The target is a MoaD/ThiS family protein from Chloroflexota: MKVSVEFYGQSRIISGTASIDLEIFEEPEISSNVLCRYLVEKLPALLDTVISCDTDMVLPSYMCNLNGYSFVGQNFKVSNGDTVLVIPSQSGG

The starting design is a helical minibinder of 85 residues: SLEAQLITRKMIRVLKKAADALAEPMSIKTMKEIVKEAKGVLKEARRIINSFAGNEKEPVTKLKNTLESQVRNVERLIKELEAAQ

Co-folded model of the target and the binder:
Amino acid sequence: MKVSVEFYGQSRIISGTASIDLEIFEEPEISSNVLCRYLVEKLPALLDTVISCDTDMVLPSYMCNLNGYSFVGQNFKVSNGDTVLVIPSQSGG
Amino acid sequence: SLEAQLITRKMIRVLKKAADALAEPMSIKTMKEIVKEAKGVLKEARRIINSFAGNEKEPVTKLKNTLESQVRNVERLIKELEAAQ
Repeated sequence: MKVSVEFYGQSRIISGTASIDLEIFEEPEISSNVLCRYLVEKLPALLDTVISCDTDMVLPSYMCNLNGYSFVGQNFKVSNGDTVLVIPSQSGG
Repeated sequence: SLEAQLITRKMIRVLKKAADALAEPMSIKTMKEIVKEAKGVLKEARRIINSFAGNEKEPVTKLKNTLESQVRNVERLIKELEAAQ
């Protein structure tokens, strides 16, 4: 399966890239925890800066959005062709 | 709701343009056009966000705040480039 992850704000600087494409063979669907493990493997700088090593979840300082439409919290599923957007959470609202 | 999804999509579209402007040099004219477009989307968002149910309102508000911050960063970059000319 193929999933894209796009980084916004500080996570783009930390990761060193605007986006990353992941290819995860023989998986029709994965959990966000599994996705986070793959992200840290490919982009080690994300560990404990964007992704918690204790929970394998994106830190609450970020929001996750699927495909530009749906905010999904920190626990979600991804399928083939999905794009996950990692967007800073600005709490001033 | 469809209205929350549409404004989210609009805000993400201009957020991508702002992020690209901050990462790579663009013409001052192009950056000013991005700011104008983003401010139009933000004005629309401010009009409709208070009508959303709380579970939709919160993430859309956070996205709006993030976009506002990024637009201000682009405005600062424009001012720096104009001062350097």

Helices 1 and 3 of the binder lie against the target's strands and neighboring loops. Here the target offers aromatic rings (Tyr8, Tyr69, Phe71), other nonpolar side chains (Met63, Leu85, Ile87, Pro88) and the charges of Glu6 and Arg12. Nothing here is measured: all structures and outcomes are computed. Each candidate adds a mutation to the baseline, the best design so far.

Binder Leu15, on helix 1, rests against target Tyr8. Is L15V bad news for binding?

Prediction: Yes, modelled binding suffers badly, and Leu15 stays. The candidate cannot be placed on the target with confidence, so there are no new contacts to read. Valine may be too short to reach the ring, and it is also less comfortable in a helix.

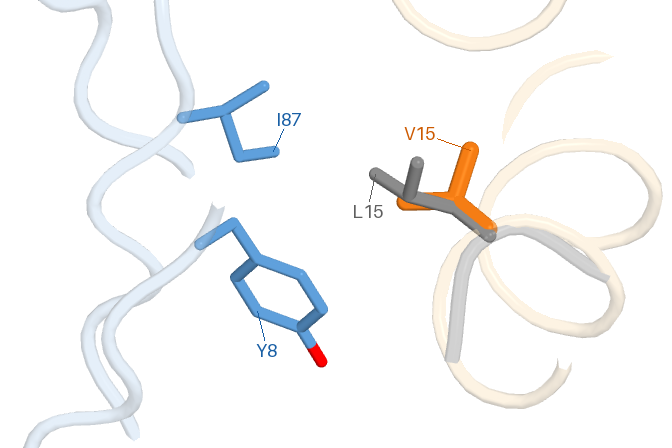
L15V is laid onto the baseline's pose near target Tyr8 and Ile87, with the old side chain gray, the new one orange and target residues blue. Each close-up shows one of several predicted models, with close polar atoms joined by dashes; the text follows the consensus of the predictions, so the two can differ.

On helix 3, binder Thr66 touches target Pro88 and hydrogen bonds to its backbone. What is the impact of T66H on binding strength?

Prediction: Computed binding strength increases greatly, and T66H joins the baseline. Histidine keeps the Pro88 contact without the hydrogen bond, and binder Asn65 loses its bond to the backbone of target Gln90. Meanwhile, binder Arg9 bonds to the backbone of target Asn67, and binder Lys62 meets target Ser89. The broad ring may fit this loop better than threonine does.

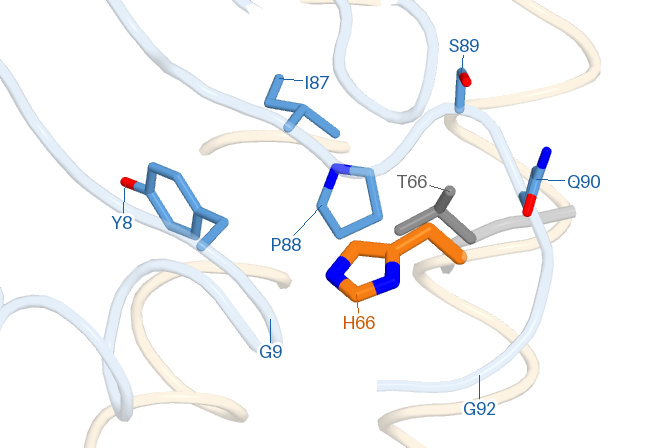
T66H is shown with target Tyr8, Gly9 and the stretch around Pro88.

Binder Pro59, also on helix 3, sits against target Phe71. Does P59E make a stronger binder than the baseline, or a weaker one?

Prediction: A weaker one is expected, so proline stays. Glutamate still touches Phe71, and binder Ala19 and His66 pick up target Tyr8 and Ile87, respectively, but binder Arg9 loses its bond to target Asn67. A charged side chain is probably a poorer partner for the aromatic ring.

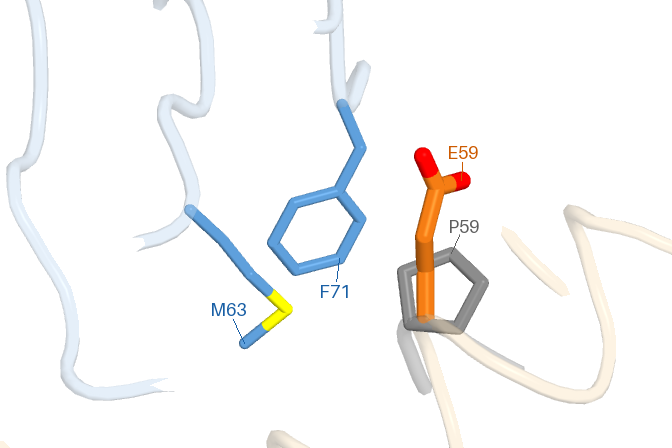
P59E appears beside target Met63 and Phe71.

Binder Arg9, on helix 1, lies along target Tyr69 and bonds to the backbone of target Asn67. Does R9M raise, lower or preserve binding?

Prediction: It raises predicted binding, and R9M is carried forward. Methionine gives up the hydrogen bond but stays on Tyr69, which binder Thr8 now reaches too. This suggests that covering the ring matters more than bonding to the nearby backbone.

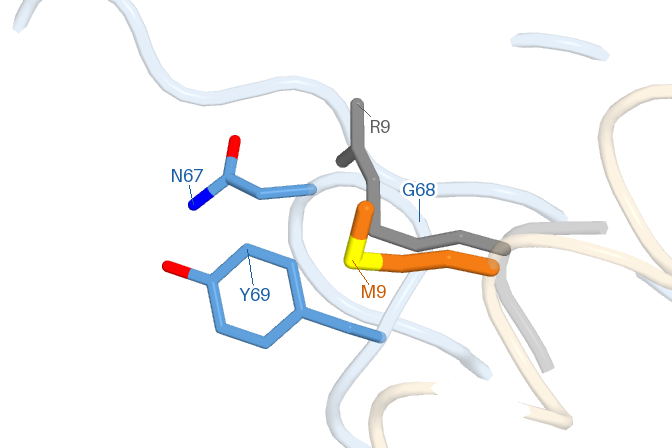
R9M is shown with target Asn67, Gly68 and Tyr69.

Binder Leu63, on helix 3, nestles against target Phe71 and Ile87. Should L63F be considered a downgrade?

Prediction: Yes, a large downgrade in modelled binding, so leucine stays. Phenylalanine touches the same pair, but binder Thr8 loses target Tyr69 and binder Lys62 loses target Ser89. The bulkier ring may wedge the surfaces apart.

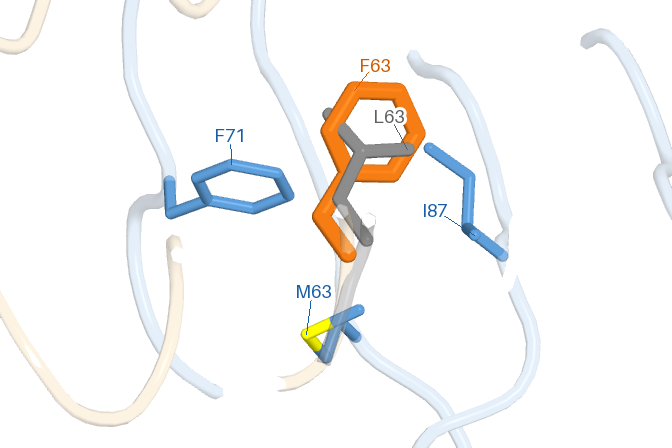
L63F is drawn among target Met63, Phe71 and Ile87.

Next door, binder Lys62 contacts target Met63 and Ser89. How would K62D change engagement with the target?

Prediction: It sharply weakens computed engagement and is dropped. Aspartate still touches Met63 and even hydrogen bonds to Ser89. Lysine's long carbon stem probably suits the methionine better than a short side chain that holds its charge close by.

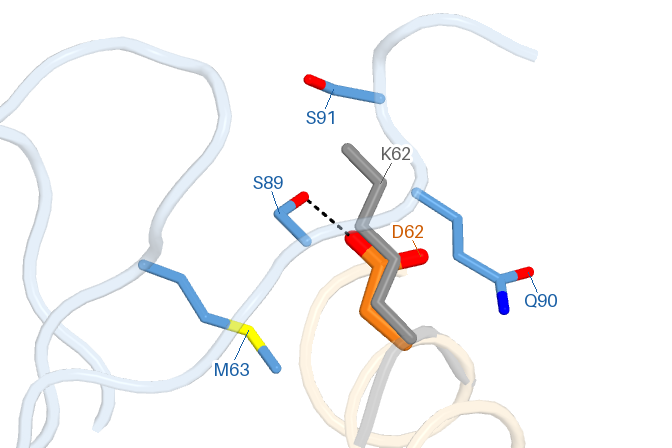
K62D is shown with target Met63, Ser89, Gln90 and Ser91.

Early in helix 1, binder Gln5 leans on target Tyr69. Is Q5V bad news for binding?

Prediction: Yes, predicted binding suffers, and Gln5 remains. Valine also touches Tyr69, so the contacts do not explain the loss. Its lower preference for helices could contribute.

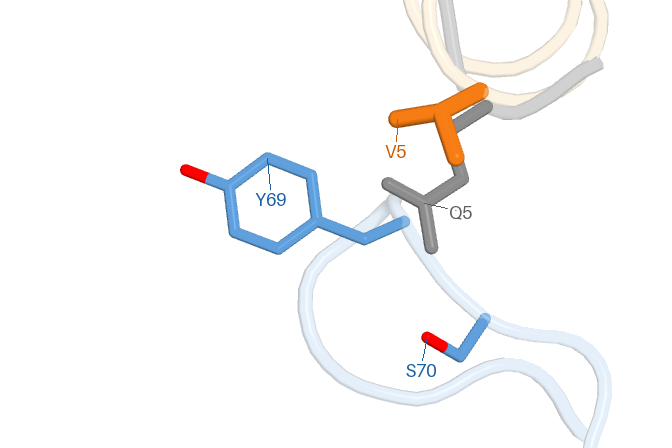
Q5V appears next to target Tyr69 and Ser70.

Back at binder Leu63, which contacts target Phe71 and Ile87, what does L63S do to binding strength?

Prediction: Modelled strength decreases steeply, and the baseline stands. Serine only grazes Phe71, and the binder shifts. Its Ile12 trades target Leu85 for Phe71, its Leu15 trades target Tyr8 for Ile87, its Ala19 meets target Pro88, and its Thr8 leaves Phe71. Taken with L63F, this suggests a spot that needs a nonpolar side chain of about leucine's size.

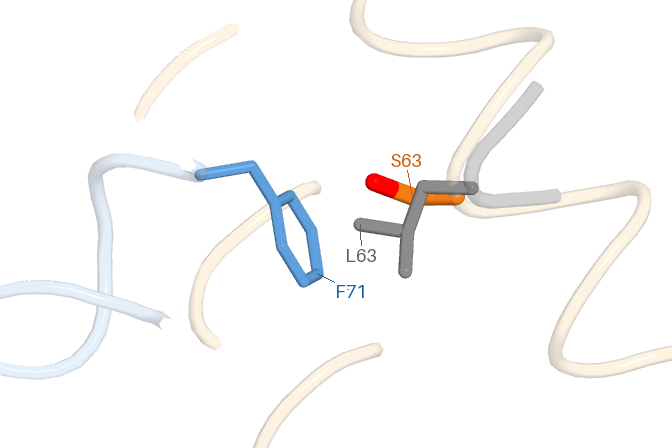
L63S is shown near target Phe71, with the old binder laid onto the new pose.

Binder Pro59 still rests on target Phe71, but the baseline now includes R9M. In this setting, is the P59E candidate stronger or weaker?

Prediction: It is expected to be much weaker, and is set aside. No reliable pose emerges, so its contacts are unknown. Losing on both backgrounds suggests that glutamate is a poor fit for the position itself.

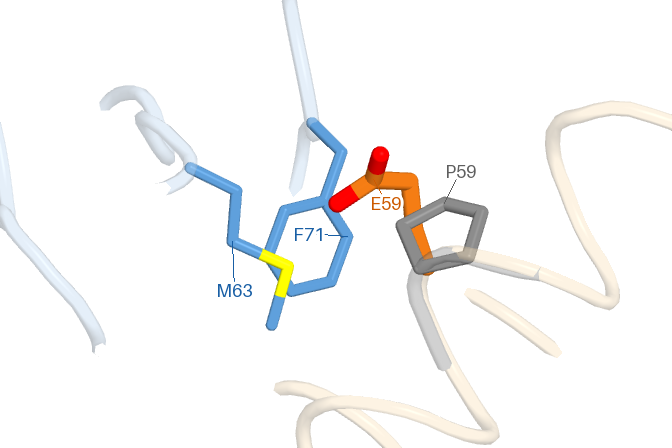
P59E is laid onto the baseline's pose beside target Met63 and Phe71.

Binder Ala19, on helix 1, only brushes target Tyr8 and Arg12. Does A19D raise, lower or preserve binding?

Prediction: It raises computed binding, and A19D enters the baseline. Aspartate hydrogen bonds to the backbone of target Gly9, while binder Thr8 loses touch with target Tyr69. The gain likely comes from giving that loop a polar partner, which alanine's methyl group cannot be.

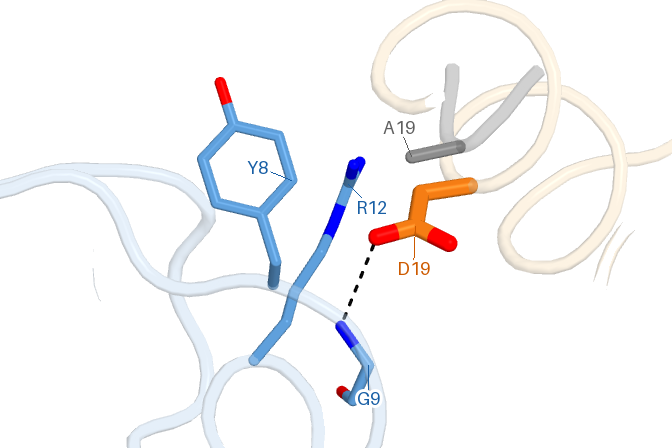
A19D is drawn with target Tyr8, Gly9 and Arg12.

P59I offers target Phe71 a different nonpolar neighbor in place of binder Pro59. Is it a downgrade from the baseline?

Prediction: Yes, predicted binding falls, and proline is kept. Isoleucine holds on to Phe71, while binder Thr8 and Ile12 gain target Tyr69 and Asn65, respectively. Since both charged and nonpolar replacements lose, proline's compact shape or rigid backbone may be what counts.

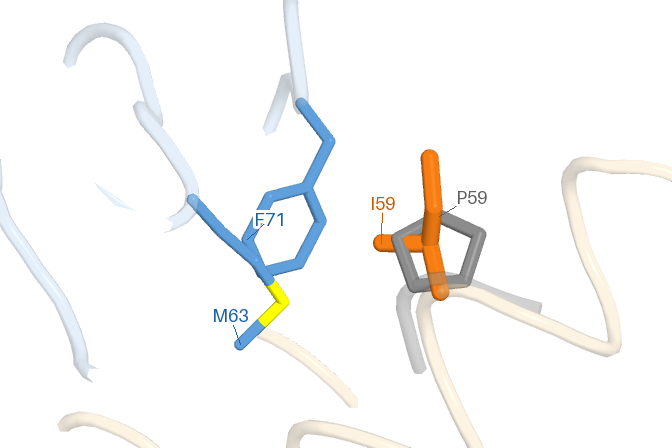
P59I is shown beside target Met63 and Phe71.

Binder Gln5 lies against target Tyr69. How would Q5F change engagement?

Prediction: It leaves modelled engagement about unchanged and is not adopted. Phenylalanine contacts Tyr69, as binder Thr8 now does. With valine worse and phenylalanine level, reach or helix preference may matter more here than greasiness.

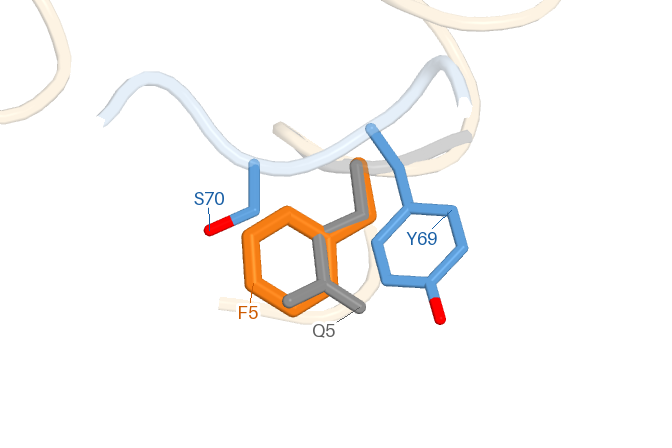
Q5F appears with target Tyr69 and Ser70.

Farther along helix 1, binder Ala23 scarcely reaches target Arg12. Is A23D bad news for binding?

Prediction: No, it is neutral news for predicted binding, and Ala23 stays. Aspartate forms a salt bridge with Arg12. Binder Asp19 also touches that arginine and gains a backbone hydrogen bond with it, and binder Thr8 meets target Tyr69. However, the salt bridge from binder Lys16 to target Glu6 is lost, so the changes may cancel.

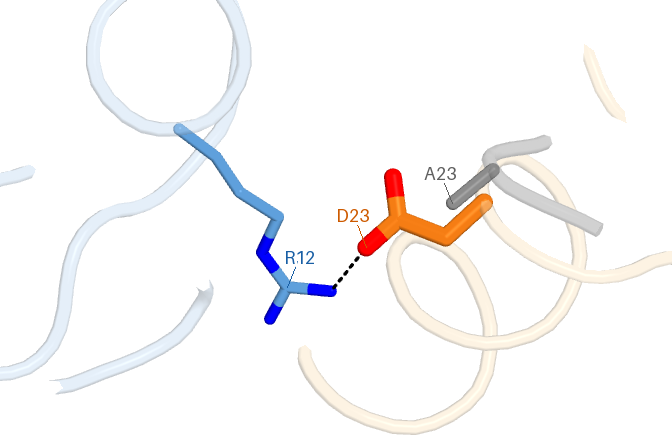
A23D is shown with target Arg12.

Binder Gln70, on helix 3, makes only glancing contact with target Gly9. What is the impact of Q70H?

Prediction: Computed binding strength decreases greatly, so glutamine remains. Histidine's contact with Gly9 is just as faint, which leaves this large loss unexplained.

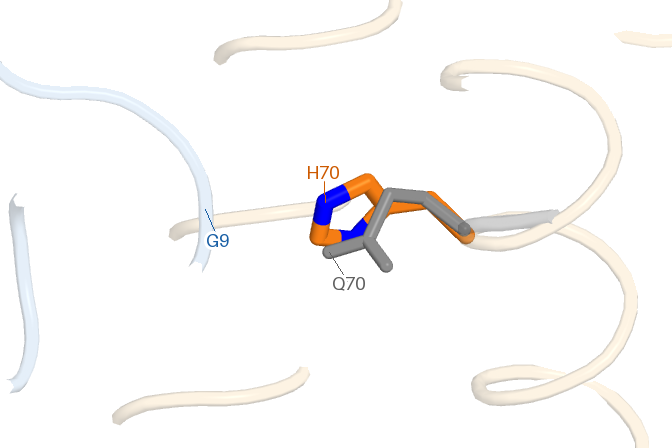
Q70H is drawn near target Gly9.

Binder Thr8, on helix 1, touches target Phe71. Does T8V give a stronger binder or a weaker one?

Prediction: Neither; it is expected to bind about equally, and Thr8 stays. Valine replaces a hydroxyl with a methyl and contacts both target Tyr69 and Phe71. The two similarly shaped side chains seem to do much the same job.

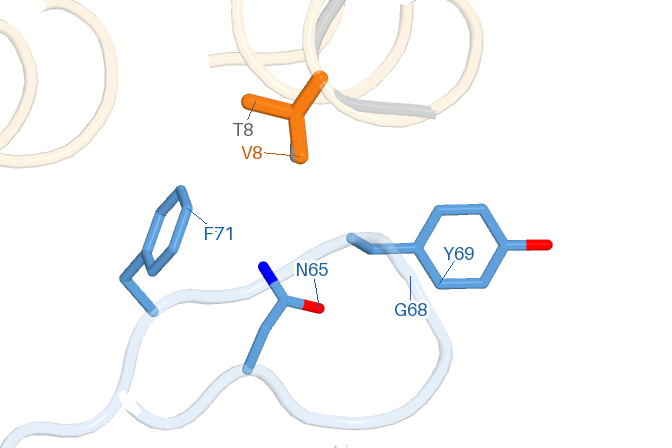
T8V appears among target Asn65, Gly68, Tyr69 and Phe71.

Binder Met9 covers target Tyr69. Does M9K raise, lower or preserve binding?

Prediction: It roughly preserves modelled binding, and methionine is retained. Lysine also lies on Tyr69, probably using its carbon stem. A positive charge is thus tolerated, so removing one is unlikely to explain the earlier gain from R9M.

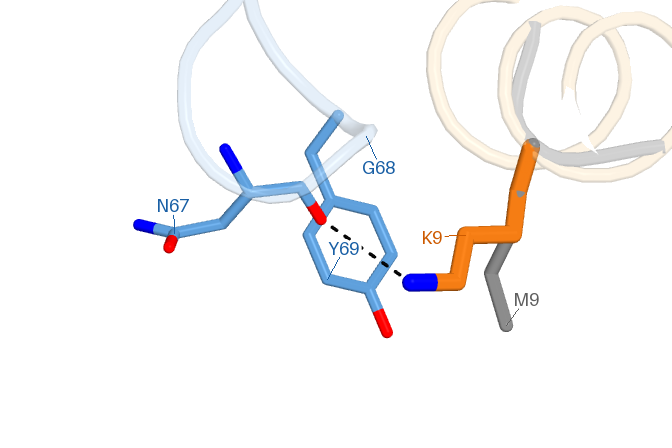
M9K is shown with target Asn67, Gly68 and Tyr69.

M9F puts an aromatic ring where binder Met9 meets target Tyr69. Should it count as a downgrade?

Prediction: No, it is essentially a lateral move in predicted binding, and the baseline holds. Phenylalanine keeps the Tyr69 contact, and binder Thr8 gains one. Apparently several kinds of side chain can cover this ring equally well.

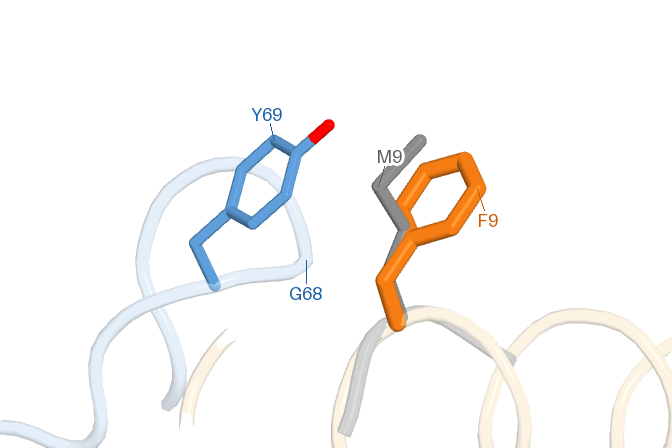
M9F appears beside target Gly68 and Tyr69.

The best design overall is R9M + A19D + T66H: SLEAQLITMKMIRVLKKADDALAEPMSIKTMKEIVKEAKGVLKEARRIINSFAGNEKEPVTKLKNHLESQVRNVERLIKELEAAQ

Its predicted binding is far better than the starting design's, and its interface is modelled with confidence.

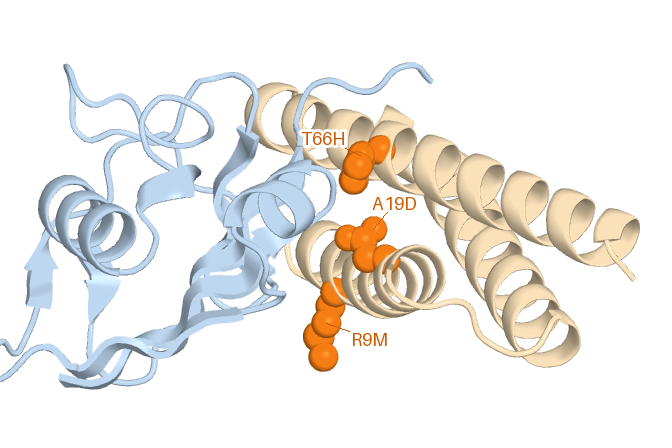
The whole final complex shows the target in pale blue and the binder in pale orange, with the side chains changed by R9M + A19D + T66H as orange spheres.

So what does this target want? The predictions favor a closely fitted nonpolar center: binder Ile12 on target Gly68, Leu85 and Ile87, binder Leu15 on target Tyr8, binder Pro59 on target Phe71, and binder Leu63 on both Phe71 and Ile87. Beside these, they favor a long lysine at binder position 62 against target Met63, and histidine at 66 against target Pro88. In the final model, that histidine also hydrogen bonds to target Ser91.

Around this center, the favored design makes polar links. Binder Asp19 bonds to the backbone of target Gly9, binder Lys16 and Asp20 pair with target Glu6 and Arg12, and binder Arg72 bonds to the backbone of target Gly92 and Gly93, though only position 19 is varied here. Near target Tyr69 the binder has more freedom, with methionine, lysine or phenylalanine at 9, glutamine or phenylalanine at 5, and threonine or valine at 8.

The predictions argue against replacing binder Pro59, making binder Leu63 bulkier or small and polar, and using valine at 5 or 15, aspartate at 62 or histidine at 70. An added contact or hydrogen bond is not enough to improve predicted binding; the side chain also seems to need the size and shape that its spot allows.